# An antibody Fv against a bacterial DUF7718 domain-containing protein

The target, a DUF7718 domain-containing protein: MGEKFWIQDFETGLDRLRVHFISDHGQIKAIFVIQYEAYIDGKWRPIIRFDEAHGFFHKDIMSPSGEKEKIAKSESDKGLALTQAIEDIKNQWRSYRQRYEDKYYGNK

The starting Fv: VH: QVELVQSGAEVKKPGESLKISCKGSGYTSKLDFIGWVRQAPGKGLEWMGEIAPFISFIEYSPSFQGQVTISADKSISTAYLQWSSLKASDTAMYYCARSSISVLAYDYWGQGTLVTVSS VL: DIALTQPASVSGSPGQSITISCTGTSSDIGLYNNISWYQQHPGKAPKLMIYEVSVRPSGVSNRFSGSKSGNTASLTISGLQAEDEADYYCSSWVNSEQIEVFGGGTKLTVL

The site comprises target strands spanning Gly2 to Gln8 and Phe21 to Ile28, a turn at His25 and Gly26, and a helix face from Gly79 to Lys90. The antibody's heavy chain meets strands and helix, while its light chain lies along the N-terminal strand and the turn.

Antibody residues are labelled heavy or light and numbered sequentially along each chain; unlabelled residues belong to the target. All structures and effects are computed rather than measured, and real binding may differ. Each mutant is compared with the reference, the best design so far, which is initially the starting Fv.

## 1. Heavy Leu104Ser

Under heavy Leu104Ser, predicted affinity hardly moves, and the reference stands. The CDR-H3 leucine rests against Gly2, Lys4 and Phe21, whereas serine only grazes Lys4. The salt bridge from heavy Glu50 to Lys4 also disappears, so neither it nor the leucine's packing seems essential.

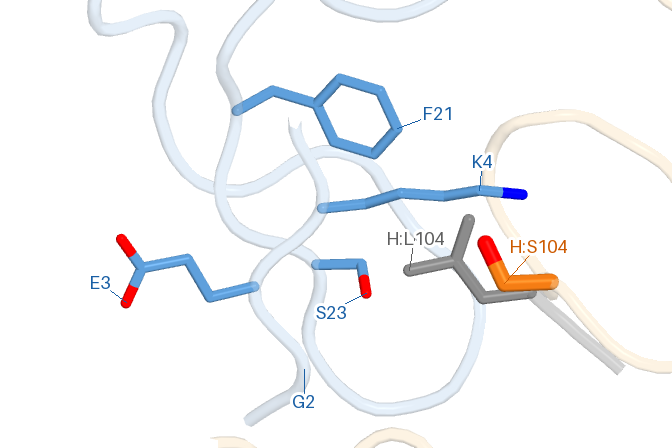
Heavy Leu104Ser near Gly2, Lys4 and Phe21, with the old side chain gray, the new one orange and target residues blue. Dashes in these pictures mark polar contacts in a single prediction; the description keeps to bonds found in a majority of the models.

## 2. Light Asn34Trp

Light Asn34Trp is a large predicted loss for binding and is discarded. The CDR-L1 asparagine hydrogen-bonds to the Glu3 backbone. The mutant cannot be placed reliably on the target, so its contacts are unknown, but a bulky indole plausibly fails to fit where a small amide meets the strand.

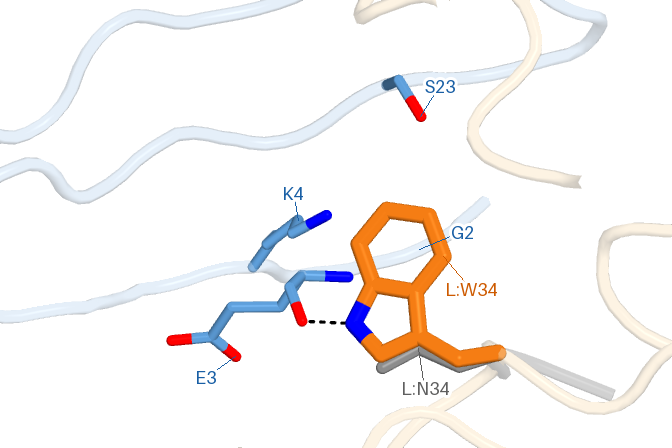
Light Asn34Trp with target Gly2, Glu3, Lys4 and Ser23.

## 3. Heavy Ser56Tyr

What heavy Ser56Tyr does, in essence, is leave predicted binding as it was. The CDR-H2 serine only brushes Gln8 and Lys90; tyrosine lies against Phe10 and Lys90 and makes a backbone hydrogen bond to Gln8. Heavy Ile58 also gains a backbone bond to Gln8, but heavy Ile55 loses its own to Gln8 and Lys90. The changes may cancel, and serine stays.

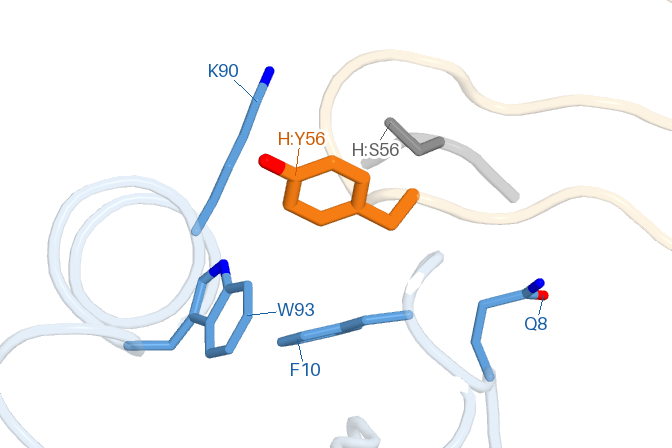
Heavy Ser56Tyr with target Gln8, Phe10 and Lys90.

## 4. Heavy Leu104Ile

It would seem that heavy Leu104Ile leaves predicted affinity higher, and this mutant becomes the reference. Isoleucine keeps the contacts with Gly2 and Lys4 and exchanges Phe21 for Glu3. Heavy Val103 now meets Gly26, and a backbone hydrogen bond to Lys90 passes from heavy Ile55 to heavy Phe54. Since leucine and serine fare alike, the benefit probably reflects isoleucine's β-branched shape more than hydrophobicity alone.

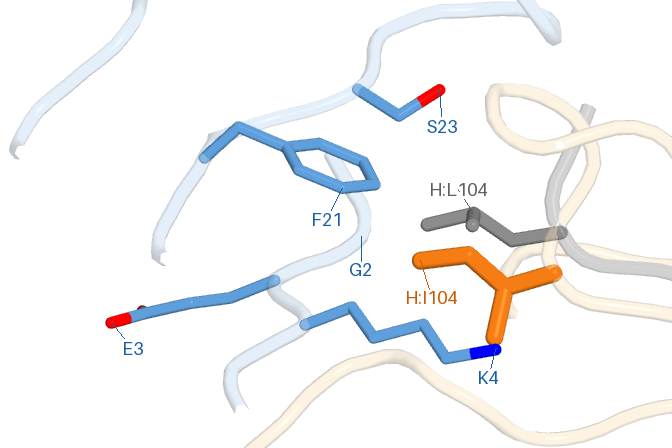
Heavy Leu104Ile with target Gly2, Glu3, Lys4 and Phe21.

## 5. Heavy Ile55Gln and heavy Phe57Arg

Together, heavy Ile55Gln and Phe57Arg are expected to weaken the complex, and neither is kept. Glutamine trades the isoleucine's contacts with Gln8 for a backbone hydrogen bond to Lys90. Arginine, like phenylalanine, covers Trp6 and Gln8, but it brings positive charge close to Lys4. Heavy Phe33 also parts from Trp6, and heavy Leu31 from Ile86. Repulsion and poorer nonpolar packing may both contribute, though the two mutations cannot be judged separately.

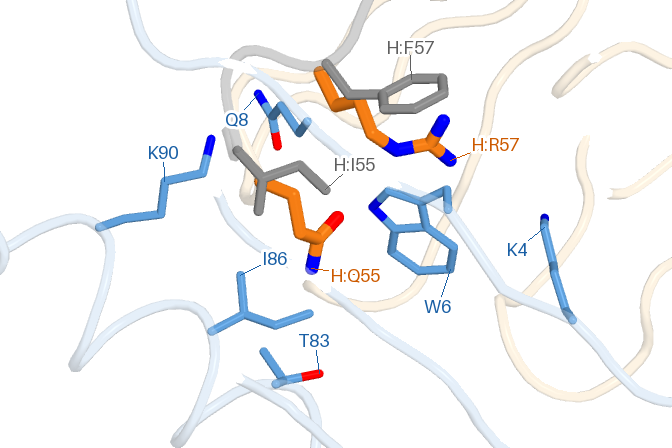
Heavy Ile55Gln and Phe57Arg with target Lys4, Trp6, Gln8 and Lys90.

## 6. Heavy Ser102Tyr

Under heavy Ser102Tyr, modelled affinity moves upward, and the tyrosine joins heavy Ile104 in the reference. The serine's hydrogen bonds to Ser23 and Gly26 give way to a ring lying across Gly26, Gln27, Ile28 and, on the helix, Gly79. Neighbouring heavy Ile101 gains contact with Ile28. Glycines leave the backbone exposed, and covering this surface with a flat ring appears to outweigh the lost bonds.

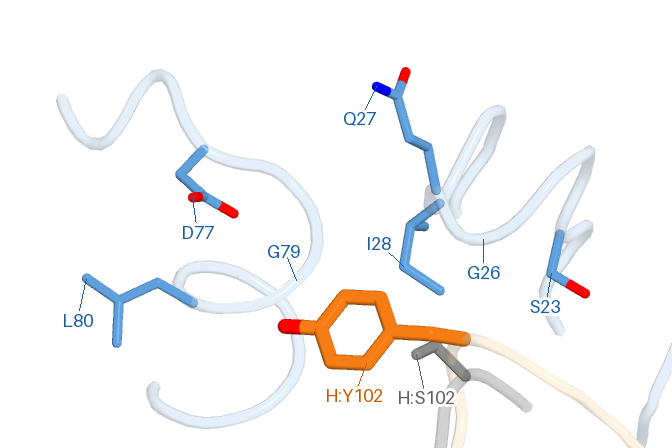
Heavy Ser102Tyr with target Gly26, Gln27, Ile28 and Gly79.

## 7. Light Glu52Lys

Light Glu52Lys is a severe loss for computed binding, so the reference is unchanged. The CDR-L2 glutamate touches Met1, Gly2 and the like-charged Asp24, and hydrogen-bonds to the His25 backbone. Lysine forms a salt bridge with Asp24 but lacks that hydrogen bond, and light Val55 loses contact with His25. A long cationic side chain may unsettle the fit at the turn, although the contacts do not fully explain so large a drop.

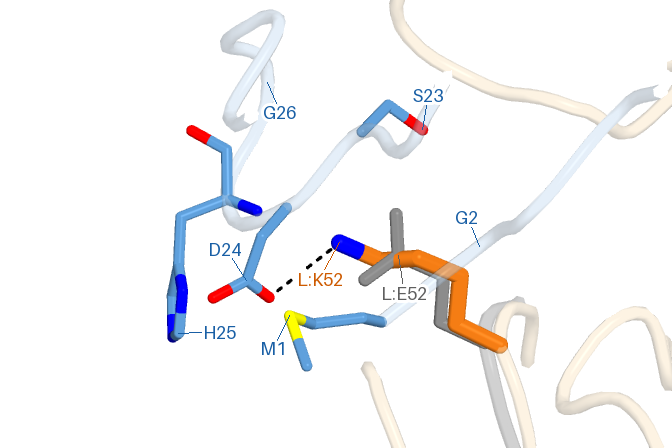
Light Glu52Lys with target Met1, Gly2, Asp24 and His25.

## 8. Heavy Ile101Lys

What heavy Ile101Lys does is sharply reduce predicted binding, and isoleucine is retained. It occupies a hydrophobic patch between strands and helix, formed by Phe21, Ile28 and Leu82. Lysine makes only glancing contact with Phe21, Ile28, Gly79 and Thr83. The likely costs are lost packing and a charge placed in nonpolar surroundings without a partner.

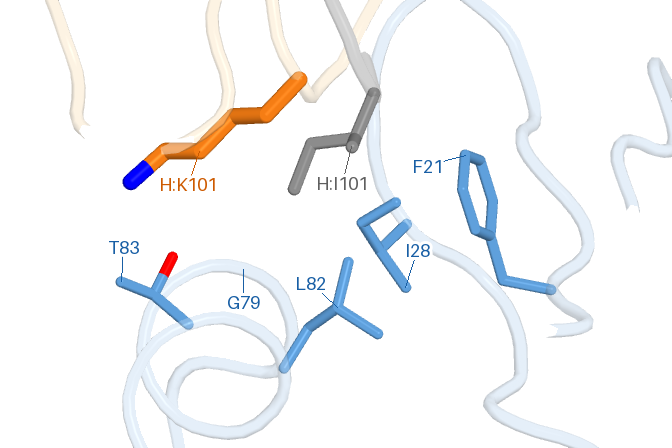
Heavy Ile101Lys with target Phe21, Ile28 and Leu82.

## 9. Heavy Ser56Asp

Heavy Ser56Asp would seem to leave predicted affinity where it was, and is not carried forward. In the present reference, the serine makes a backbone hydrogen bond to Gln8; aspartate instead forms a salt bridge with Lys90. Surface ion pairs often barely repay the cost of shedding water, which may explain the even exchange.

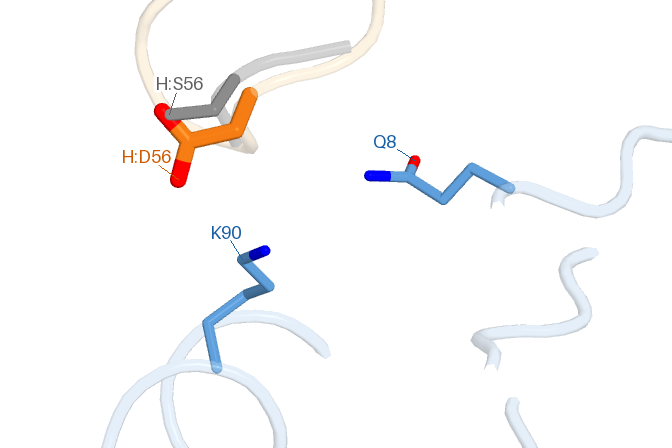
Heavy Ser56Asp with target Gln8 and Lys90.

## 10. Heavy Tyr102Phe

Note that heavy Tyr102Phe is expected to leave the complex about as stable as before. Phenylalanine covers Gly26, Gln27, Ile28 and Gly79 just as tyrosine does, suggesting that the advantage over serine comes from the ring and owes little to the hydroxyl. The reference keeps tyrosine.

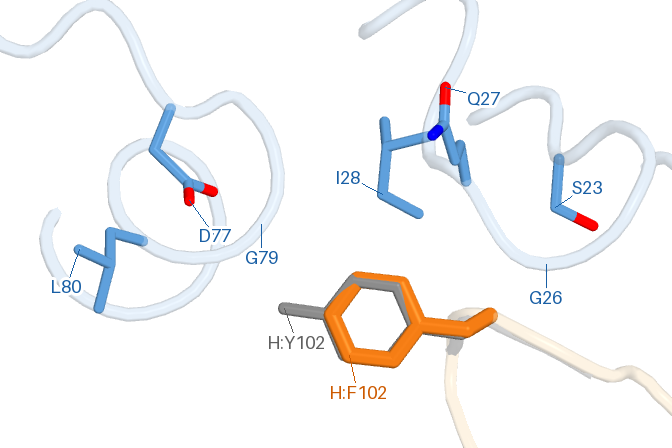
Heavy Tyr102Phe with target Gly26, Gln27, Ile28 and Gly79.

## 11. Light Trp93Gln

Under light Trp93Gln, computed affinity stays roughly level, and tryptophan remains. Its indole, in CDR-L3, leans on Lys4, which glutamine scarcely reaches. Heavy Phe33 picks up contact with Lys4 and light Asn34 settles against Glu3, perhaps compensating, even though heavy Ile101 slips away from Leu82.

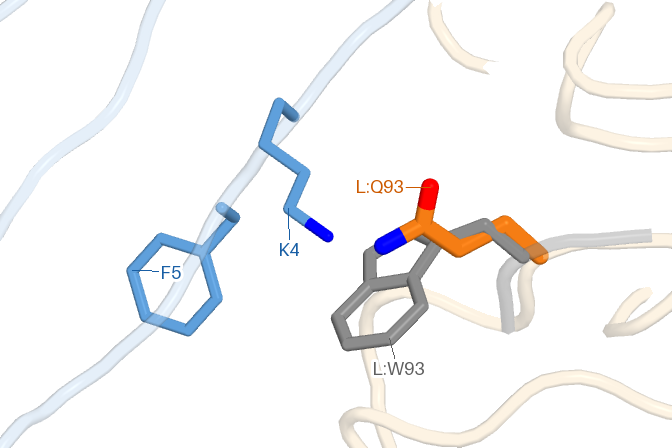
Light Trp93Gln with target Lys4 and Phe5.

## 12. Light Tyr32Asn

Light Tyr32Asn is predicted to be binding-neutral and is not adopted. The CDR-L1 tyrosine sits against Glu3 and Phe5, whereas asparagine has no lasting contact with the target. No new interaction makes up the difference, so this ring seems to contribute little.

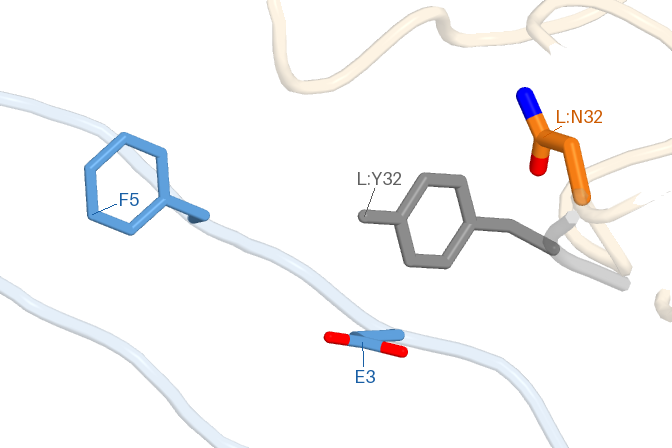
Light Tyr32Asn with target Glu3 and Phe5.

## 13. Light Glu52Gln

What light Glu52Gln does, essentially, is leave modelled binding as it was, and glutamate stays. The amide removes the like charge beside Asp24, keeps contact with Gly2, and hydrogen-bonds to Ser23 instead of the His25 backbone. Any relief of repulsion appears to be small, or offset by the contacts given up.

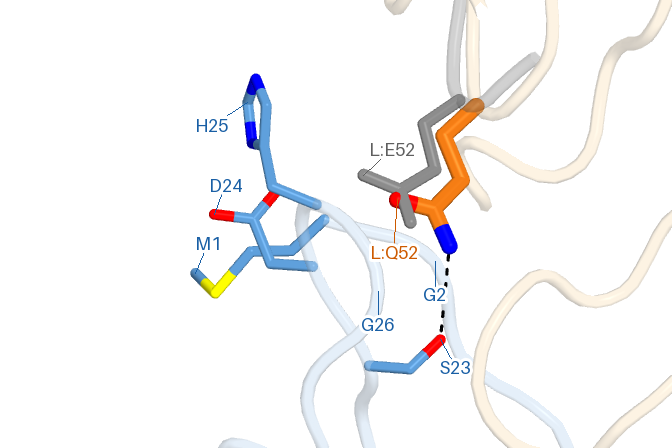
Light Glu52Gln with target Gly2, Ser23, Asp24 and His25.

## 14. Light Glu52Asn

It would seem that light Glu52Asn leaves predicted affinity about the same, and the reference holds. The shorter amide gives up the glutamate's packing and hydrogen bond, merely skimming Met1, Gly2 and Ser23 to His25. Those interactions therefore look dispensable, and the penalty for lysine more probably arises from its charge or length than from the missing His25 bond.

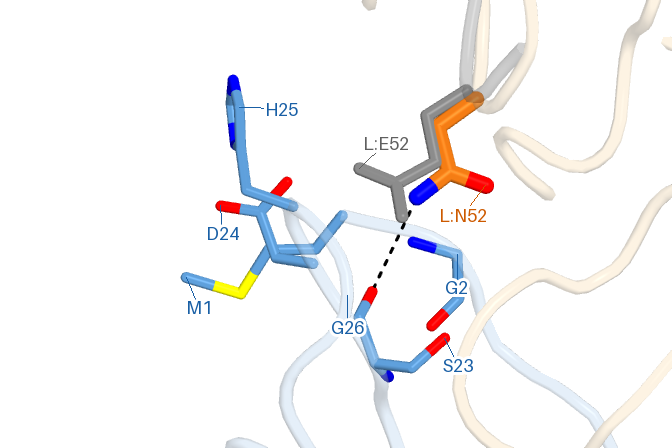
Light Glu52Asn with target Met1, Gly2, Ser23, Asp24 and His25.

## 15. Light Gly30Arg and light Glu100Trp

Together, light Gly30Arg and Glu100Trp are expected to strengthen the complex, and both enter the reference. Neither position, in CDR-L1 and CDR-L3 respectively, touches the target consistently before or after. Elsewhere, heavy Leu31 regains Ile86, while the losses include the salt bridge from heavy Glu50 to Lys4. The contacts do not explain the gain. An indirect effect on loop shape or net charge is possible, and neither mutation can be credited alone.

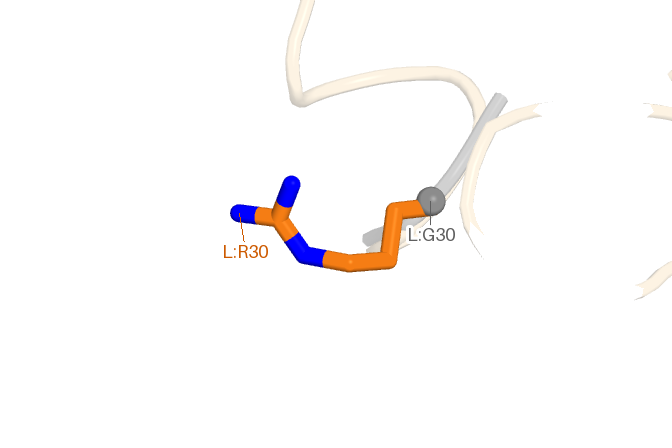
Light Gly30Arg, with no target residue near enough to be drawn.

## The final design and what the target favors

The best design carries heavy Ser102Tyr and Leu104Ile with light Gly30Arg and Glu100Trp. It is predicted to bind far better than the starting Fv, and its interface is modelled with confidence.

Its sequence: VH: QVELVQSGAEVKKPGESLKISCKGSGYTSKLDFIGWVRQAPGKGLEWMGEIAPFISFIEYSPSFQGQVTISADKSISTAYLQWSSLKASDTAMYYCARSSIYVIAYDYWGQGTLVTVSS VL: DIALTQPASVSGSPGQSITISCTGTSSDIRLYNNISWYQQHPGKAPKLMIYEVSVRPSGVSNRFSGSKSGNTASLTISGLQAEDEADYYCSSWVNSEQIWVFGGGTKLTVL

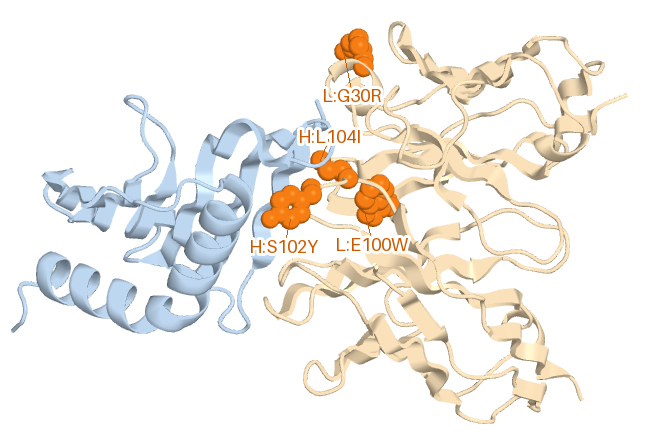
The whole final complex, with the target pale blue, the Fv pale orange and side chains that differ from the start as orange spheres.

The predictions favor a nonpolar CDR-H3 at the heart of the interface. This means a hydrophobic side chain at heavy 101 against Phe21, Ile28 and Leu82, an aromatic ring at heavy 102 reaching from Gly26 to Gly79, and isoleucine at heavy 104 along Gly2 to Lys4. They also favor keeping the small amide of light Asn34 at the Glu3 backbone and, judged only as pairs, heavy Ile55 with Phe57 and light Arg30 with Trp100. Light Asn95 and Gln98 hydrogen-bond to the N-terminal strand and heavy Lys30 pairs with Glu87, but no mutant tests their worth.

Heavy 56, light 32 and light 93 tolerate the replacements tried, and light 52 accepts glutamate or a neutral amide. The predictions disfavor lysine at heavy 101 or light 52, tryptophan at light 34, and glutamine at heavy 55 combined with arginine at heavy 57. On this surface, shape and nonpolar fit appear to be better guides to predicted binding than an added salt bridge.